# Designing a nanobody against the B5 domain of a phenylalanine–tRNA ligase

The binder covers a surface formed by one helix, the loop leading into it, and parts of a neighbouring helix and strand, where charged side chains lie among exposed nonpolar ones. This surface belongs to the B5 domain of the chloroplastic phenylalanine–tRNA ligase beta subunit from Gracilaria tenuistipitata var. liui. All structures and binding outcomes here come from computation, not from experiment.

Target sequence: NISRILFIDKVKIQNILGSVKIGSYNYLTVKEIFTLLERLNFLPIYDSLKSSFKIHIPVYRQDDIVRPIDVIEEVARIYGFDNFIS

Starting nanobody (VHH): DVQLVESGGGLVQPGGSLRLSCAASGFTFSTYDMGWFRQAPGKEREFIGAIWNIGGITFYAVSVKGRFTISRDNSKNTLYLQMNSLRPEDTAVYYCAAVREGDIDRAGDIDYWGQGTLVTVSS

This is the structural model for those sequences.
Amino acid sequence: NISRILFIDKVKIQNILGSVKIGSYNYLTVKEIFTLLERLNFLPIYDSLKSSFKIHIPVYRQDDIVRPIDVIEEVARIYGFDNFIS
Amino acid sequence: DVQLVESGGGLVQPGGSLRLSCAASGFTFSTYDMGWFRQAPGKEREFIGAIWNIGGITFYAVSVKGRFTISRDNSKNTLYLQMNSLRPEDTAVYYCAAVREGDIDRAGDIDYWGQGTLVTVSS
């Protein structure tokens, strides 16, 4: 079994997800993103030097999680579900 | 009433070691991410490393990775920075930083700053 490894920029995630965040902040923090990635079972490691996440895509998700944008959409879906975003 | 007080700065020879402490009061230390920044003369404040309030997860800038170690003791409300293999370019004022809900490596997110402690590495 070979896990797919993806690298995703923090700023790209925050910019895309800014449109779904409710409240005084218009971005998700690194820790919030990290926690969502853990819940997705993507085993995140945050690299502060590159401002990016290294993640592992489990075998059962490799057909639908192929590119970084797919990961960002999953984070948005879970965040929206938790916060009941219309 | 919030205070972050750094200590342990001073003059050290290249290759030497120092341990900085940051004593915190006035807030619930265990719920904050903590970090260290530094500012060399004529430069902007630079993020050097941090430790999250959960998981013991630490982060470091490339300039200090492998030489500096960050730790925290929630029972003493204290953040530490162990600095080894010091170089002249490490000369700076070192600042303790705390944030509850922002990114610790983003200076604009920081809730509380210490007053700083000067570290001078001189040959």

Residues are numbered sequentially along each chain, not by an antibody scheme. At the start, the binder's first two binding loops, CDR1 and CDR2, meet the target helix that carries Val30, Lys31 and Phe34. CDR2 also reaches target Tyr46 and Ser48, while CDR3 lies along the loop before that helix. Each candidate makes one substitution in the running best, which is initially the starting nanobody, and is compared with it.

1. What happens when binder Asp103 changes to Thr? This CDR3 aspartate rests against target Thr29 and Val30 and hydrogen-bonds to the Val30 backbone. Predicted affinity falls, and Asp103 stays. The candidate cannot be placed on the target with confidence, so its contacts are unknown. A carboxylate suits the exposed backbone amides at the start of a helix, and neutral threonine may be a poorer partner for them.

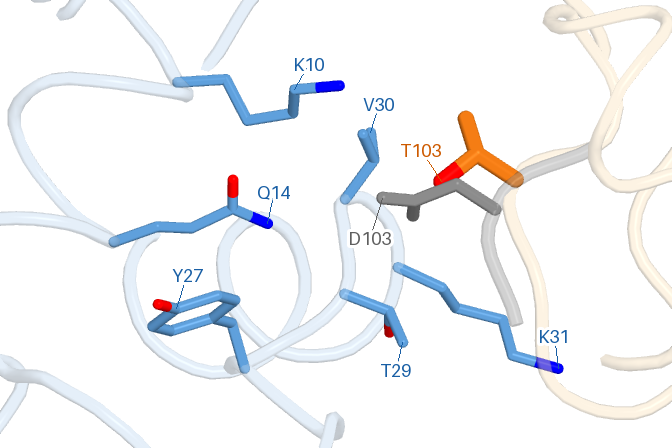
Binder Asp103 to Thr near target Lys10, Thr29 and Val30, with the old side chain in gray, the new one in orange and target residues in blue. Dashes in these pictures mark polar contacts in a single prediction; the description keeps to bonds found in a majority of the models.

2. How does Asp33 to Tyr fare in CDR1? The binder's aspartate lies against target Lys31 and forms a salt bridge with it. The substitution is predicted to be harmful and is dropped. No reliable bound arrangement emerges, but tyrosine has no negative charge to offer the lysine, which is a likely cause.

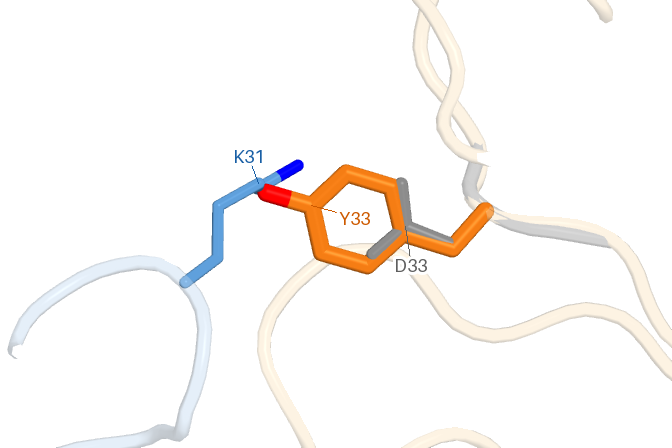
Binder Asp33 to Tyr beside target Lys31, with the candidate laid onto the earlier design's pose.

3. What does Trp52 to Tyr do? In the binder's CDR2, the tryptophan contacts target Val30, Lys31 and Phe34. Predicted affinity falls, so the running best is unchanged. The modelled position is too uncertain to read contacts from. Plausibly, a single ring covers this nonpolar stretch of helix less well than tryptophan's fused rings.

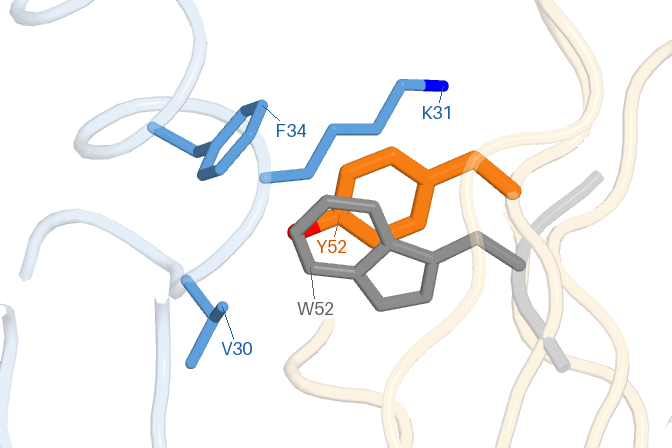
Binder Trp52 to Tyr, with target Val30, Lys31 and Phe34.

4. What follows from Phe59 to Arg? The binder's CDR2 phenylalanine sits against target Tyr46 and Ser48. This change is predicted to be harmful, and Phe59 remains. The candidate has no dependable pose, though a flexible, charged chain seems a poor replacement for a flat ring next to the target's tyrosine.

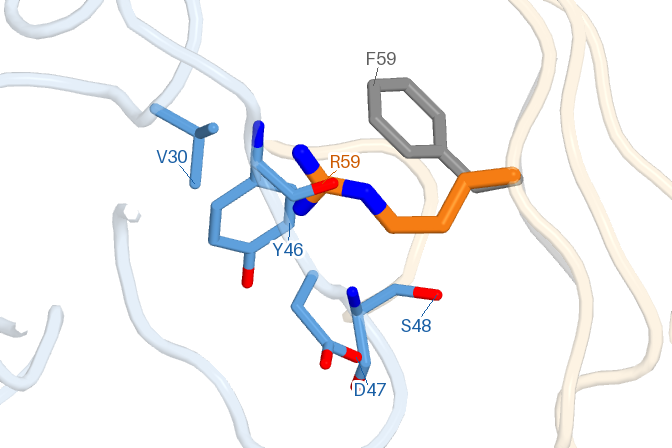
Binder Phe59 to Arg, laid onto the earlier design's pose, near target Tyr46, Asp47 and Ser48.

5. How does the binder respond to Arg106 to Thr? This CDR3 arginine leans on target Tyr27 and lies near target Lys10, which is also positive. Predicted affinity rises sharply, and the candidate becomes the running best. Thr106 only grazes Lys10, but contacts appear elsewhere: binder Asp103 forms a salt bridge with that lysine, binder Asp105 packs against target Tyr46, and binder Asp109 hydrogen-bonds to target Tyr25. Removing the charge repulsion probably lets the whole loop settle more favorably.

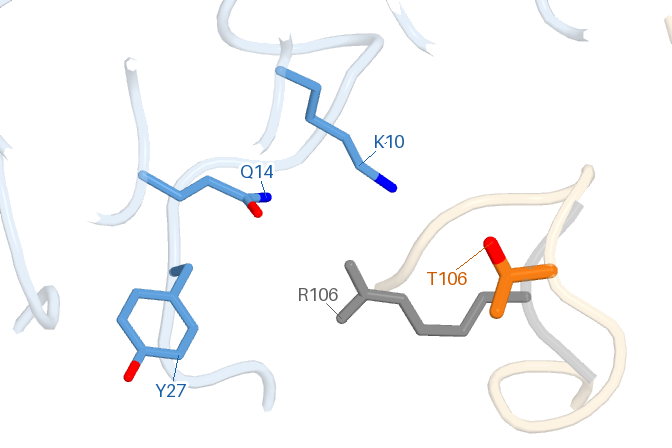
Binder Arg106 to Thr, with target Lys10, Gln14 and Tyr27.

6. What comes of reversing a charge with Glu101 to Arg? The binder's CDR3 glutamate touches target Gly23 and hydrogen-bonds to the backbone and side chain of target Ser24. The substitution is predicted to be helpful and joins Thr106 in the running best. On the target, the arginine hydrogen-bonds to the backbone of Ile22, Tyr25 and Tyr27, lies against Ile22, Tyr25 and Thr29, and forms a salt bridge with Glu32. Its long reach and positive tip appear to suit a site lined with backbone carbonyls and an acid.

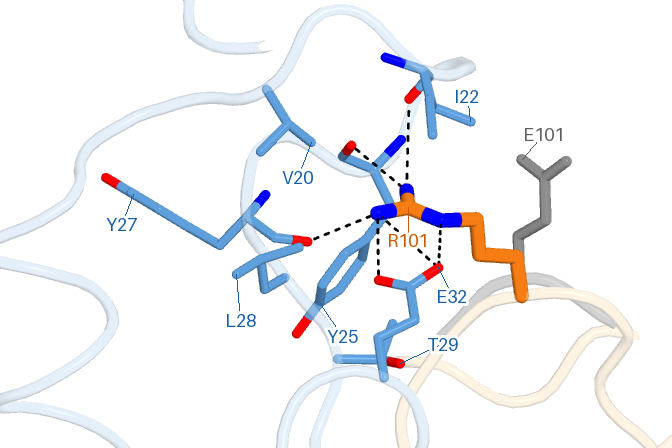
Binder Glu101 to Arg among target Ile22, Tyr25, Tyr27, Thr29 and Glu32.

7. What is the effect of Arg101 to Gly? The binder's arginine engages the target loop from Ile22 to Thr29 and pairs with target Glu32. Predicted affinity falls steeply, and Arg101 is retained. Glycine makes only glancing contact with target Thr29. The loss of the salt bridge, hydrogen bonds and packing together likely explains the size of the drop.

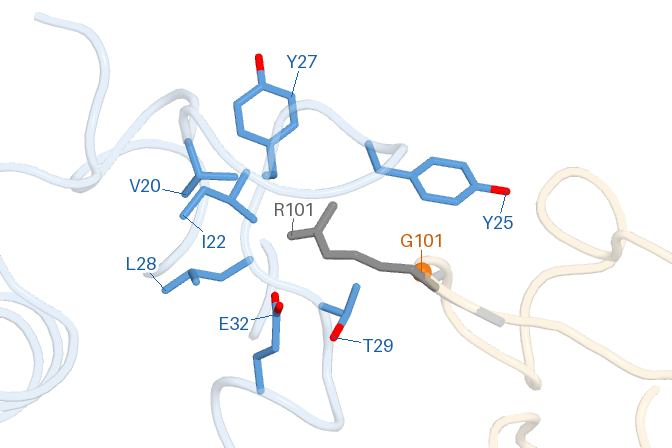
Binder Arg101 to Gly, with target Ile22, Tyr25, Tyr27, Thr29 and Glu32.

8. What about Gly102 to Asp, next door in CDR3? The binder's glycine just brushes target Tyr25 and Thr29. The change is predicted to be harmful and is set aside. Aspartate keeps only a faint contact with Thr29 and finds no partner for its charge. The contacts say little about the cause, although the loop may need a backbone shape that glycine adopts easily.

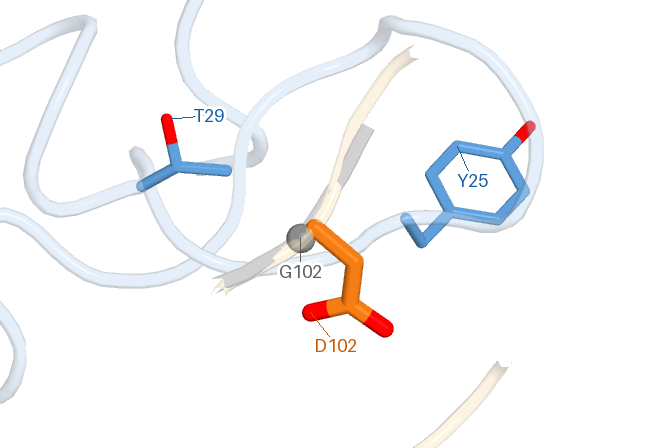
Binder Gly102 to Asp beside target Tyr25 and Thr29.

9. How does Gly102 to Gln compare with the running best? Here a longer, neutral side chain goes where the binder's glycine lightly touches target Tyr25 and Thr29. Predicted affinity falls, leaving glycine in place. Glutamine merely skims Thr29. Since it is uncharged, negative charge alone is unlikely to be the difficulty at this position.

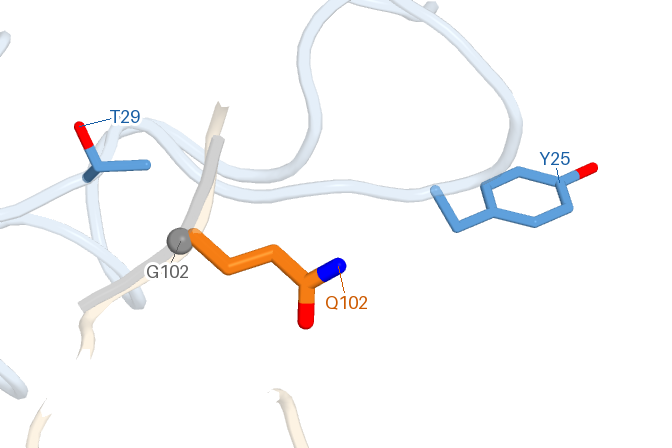
Binder Gly102 to Gln beside target Tyr25 and Thr29.

10. What does Phe59 to Gln bring? It puts a polar amide in place of the binder ring that meets target Tyr46 and Ser48. The substitution is predicted to be harmful and is not carried forward. Glutamine hardly reaches either target residue. Together with the arginine result, this suggests that the site favors nonpolar packing over a flexible polar chain.

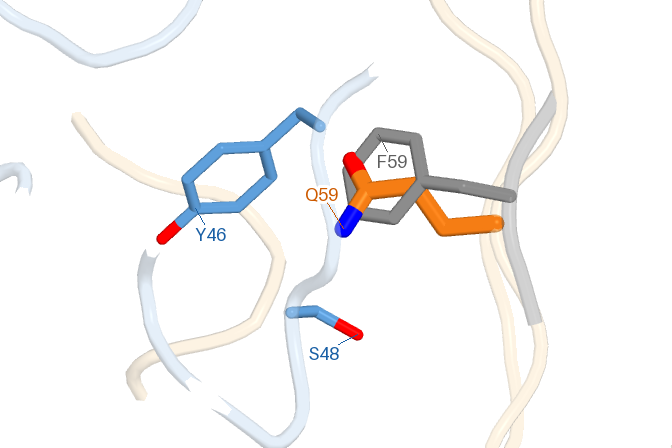
Binder Phe59 to Gln, with target Tyr46 and Ser48.

11. Where does Gly102 to Val lead? The binder's glycine, in marginal contact with target Tyr25 and Thr29, gives way to a branched, nonpolar residue. Predicted affinity falls, and the running best stands. Valine does pack against Tyr25, so an added contact is no guarantee of a gain. Its restricted backbone may cost more than the packing returns.

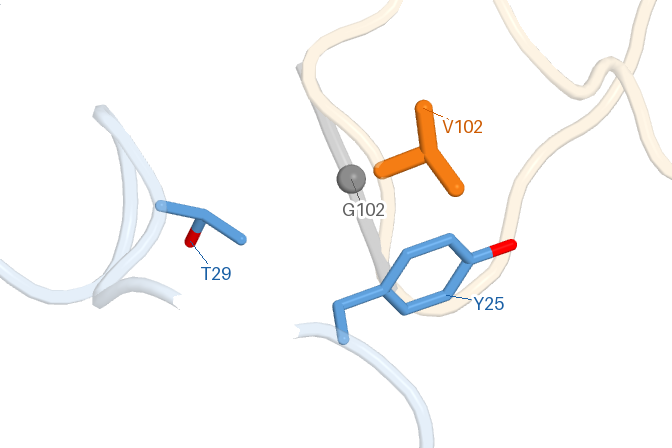
Binder Gly102 to Val near target Tyr25 and Thr29.

12. How does Gly102 to Ser turn out? This adds a small polar side chain where the binder grazes target Tyr25 and Thr29. Serine is predicted to be harmful, so Gly102 stays. The same light contacts persist and do not explain the result. With acidic, neutral, branched and small replacements all losing ground, glycine's backbone freedom is the most economical explanation.

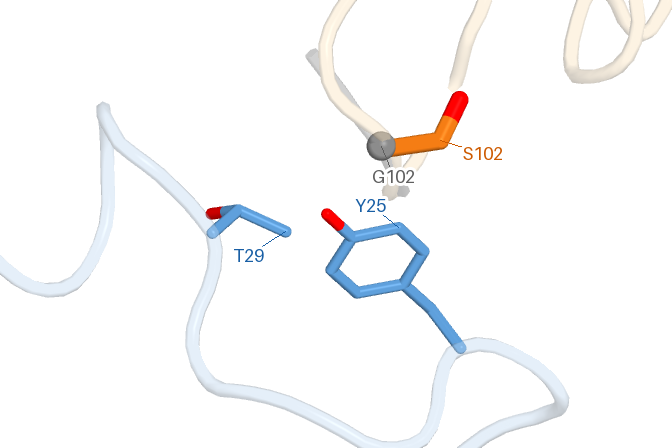
Binder Gly102 to Ser near target Tyr25 and Thr29.

13. What happens with Gly55 to Arg? This glycine in the binder's CDR2 has no consistent contact with the target. Predicted affinity rises, and Arg55 enters the running best alongside Arg101 and Thr106. The new side chain forms a salt bridge with target Glu38, one helical turn beyond Phe34. The gain probably comes from extending the interface to an acid that glycine cannot reach.

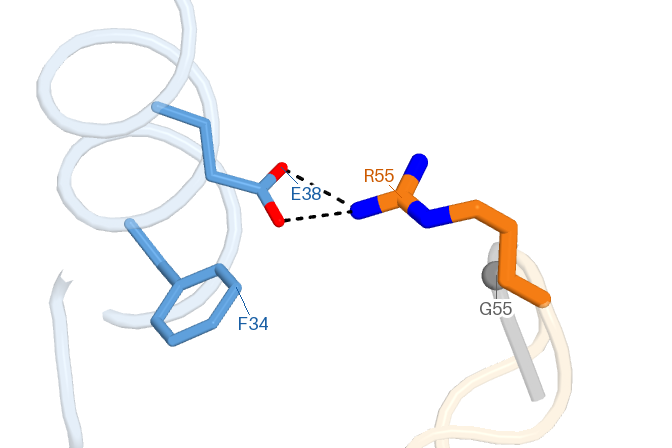
Binder Gly55 to Arg, with target Phe34 and Glu38.

14. What does Arg101 to Asn change? In the running best as it now stands, the binder's arginine hydrogen-bonds to the backbone of target Tyr27, rests on target Thr29 and pairs with target Glu32. Predicted affinity falls, and the arginine is kept. Asparagine makes no lasting target contact, although binder Asp103 picks up packing against Thr29. The short, neutral amide seems to lack both the reach and the charge for this site.

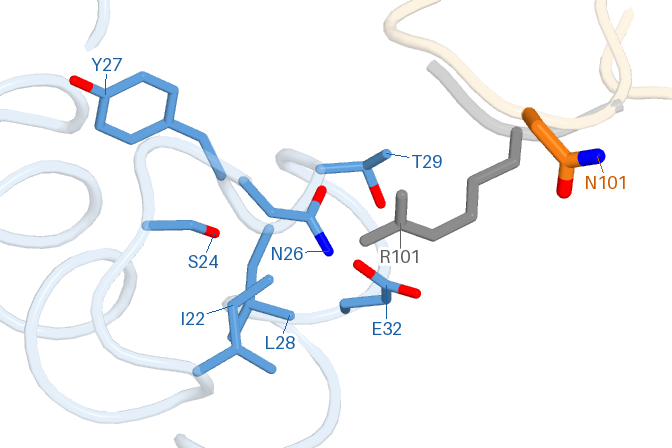
Binder Arg101 to Asn near target Tyr27, Thr29 and Glu32.

15. How does Asp33 to Gln affect the interface? The binder's aspartate both packs against target Lys31 and pairs with its charge. The substitution is predicted to be harmful and is discarded. Glutamine still lies against the lysine, but the salt bridge is gone. As with tyrosine at this position, the result points to the negative charge as the useful feature.

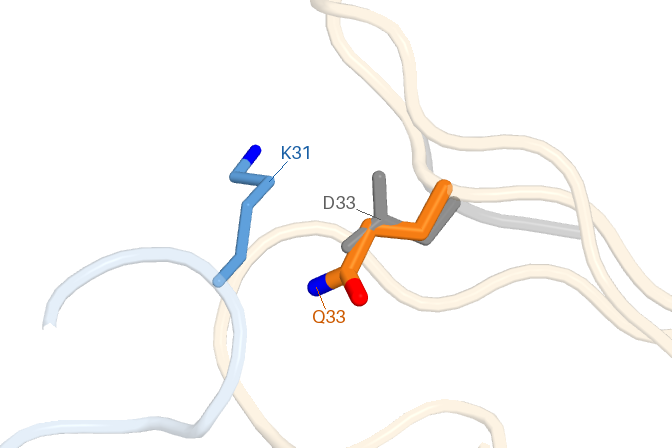
Binder Asp33 to Gln beside target Lys31.

16. What results from Arg101 to Tyr? A large aromatic residue replaces the binder arginine that contacts the target's Tyr27 backbone, Thr29 and Glu32. Predicted affinity falls, so Arg101 remains. The tyrosine packs against target Tyr25 and makes a backbone hydrogen bond with it, while binder Asp103 gains contact with Thr29. These apparently do not make up for the Glu32 salt bridge and the Tyr27 hydrogen bond, which glycine and asparagine also lose.

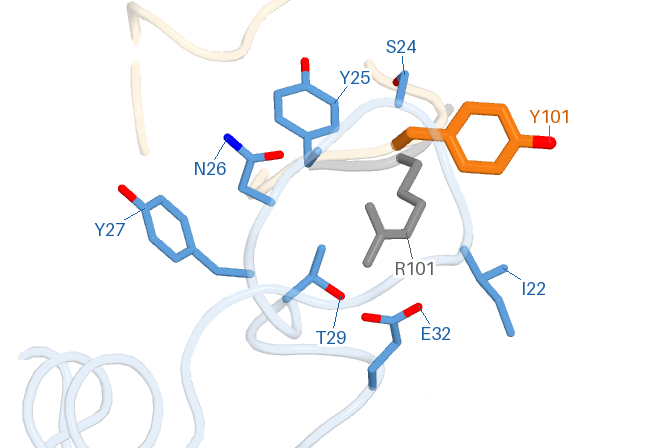
Binder Arg101 to Tyr among target Tyr25, Tyr27, Thr29 and Glu32.

17. How does Phe59 to Met fare? The binder's ring against target Tyr46 and Ser48 becomes a flexible nonpolar chain. This is predicted to be harmful, and phenylalanine keeps its place. Methionine packs against Ser48 but no longer against Tyr46. Binder framework residue Phe47 also loses its contact with Ser48, and binder Asp105 its hydrogen bond to Tyr46. Nonpolar character alone seems insufficient, and the ring may help hold the neighbouring contacts in position.

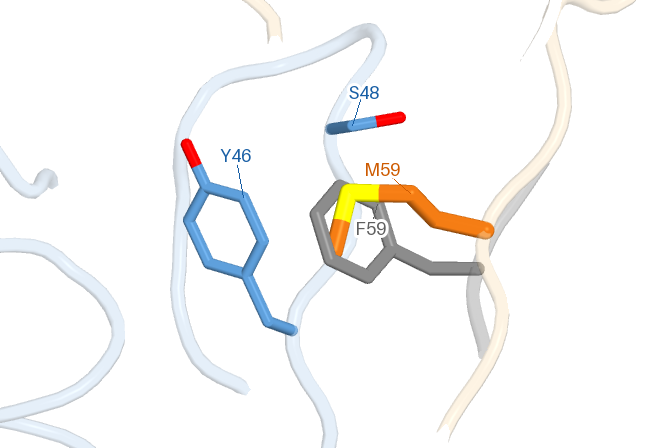
Binder Phe59 to Met, with target Tyr46 and Ser48.

18. What is the effect of Trp52 to Phe? The binder's tryptophan spans target Val30, Lys31 and Phe34. Predicted affinity falls, and Trp52 is retained. Phenylalanine touches the same residues, so the identity of its partners does not explain the loss. As with tyrosine, the smaller ring probably covers them less fully.

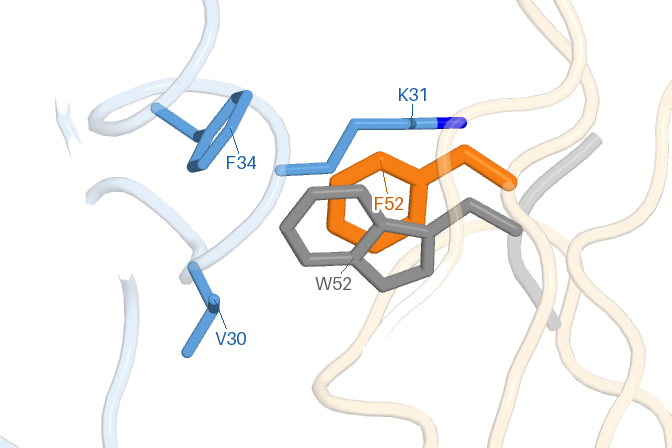
Binder Trp52 to Phe, with target Val30, Lys31 and Phe34.

The best design overall carries Gly55 to Arg, Glu101 to Arg and Arg106 to Thr. Its predicted binding is far better than that of the starting nanobody, and its interface is modelled with moderate confidence.

Final sequence: DVQLVESGGGLVQPGGSLRLSCAASGFTFSTYDMGWFRQAPGKEREFIGAIWNIRGITFYAVSVKGRFTISRDNSKNTLYLQMNSLRPEDTAVYYCAAVRRGDIDTAGDIDYWGQGTLVTVSS

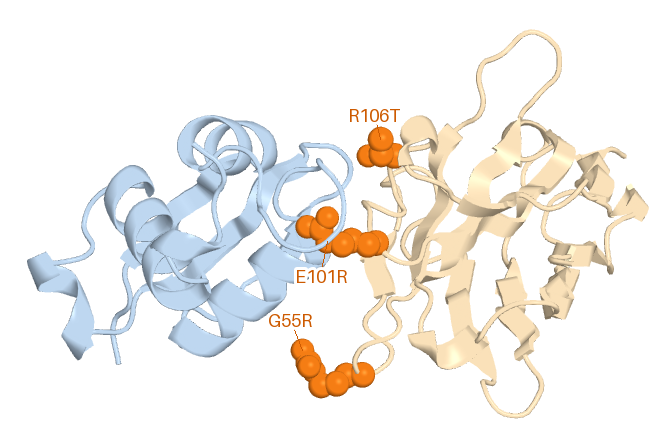
The whole final complex, with the target in pale blue, the binder in pale orange and the side chains that differ from the start as orange spheres.

What does this target want from a binder? The predictions favor aromatic packing at two places. Binder Trp52 covers target Val30, Lys31 and Phe34, where both smaller rings do less well. Binder Phe59 meets target Tyr46 and Ser48, where its ring is preferred to the charged, polar and flexible nonpolar chains tried. Binder Phe47, Asn53, Ile54, Ile57 and Asp105 add contacts around these sites, but no candidate tests their importance.

Around that packing, the predictions favor charges matched to each local partner. Acids suit binder position 33, facing target Lys31, and position 103, facing target Lys10 and the Val30 backbone. Arginines suit binder position 55, reaching target Glu38, and position 101, reaching target Glu32 and the backbone of the nearby loop. Arginine is not favored everywhere: at binder position 106, next to target Lys10, small and neutral threonine is strongly preferred.

By these predictions, a designer should avoid placing positive charge beside target Lys10, giving up the salt bridges, shrinking or removing the rings at binder positions 52 and 59, and adding a side chain at binder Gly102, which scarcely touches the target but may allow CDR3 to take the shape its neighbours need.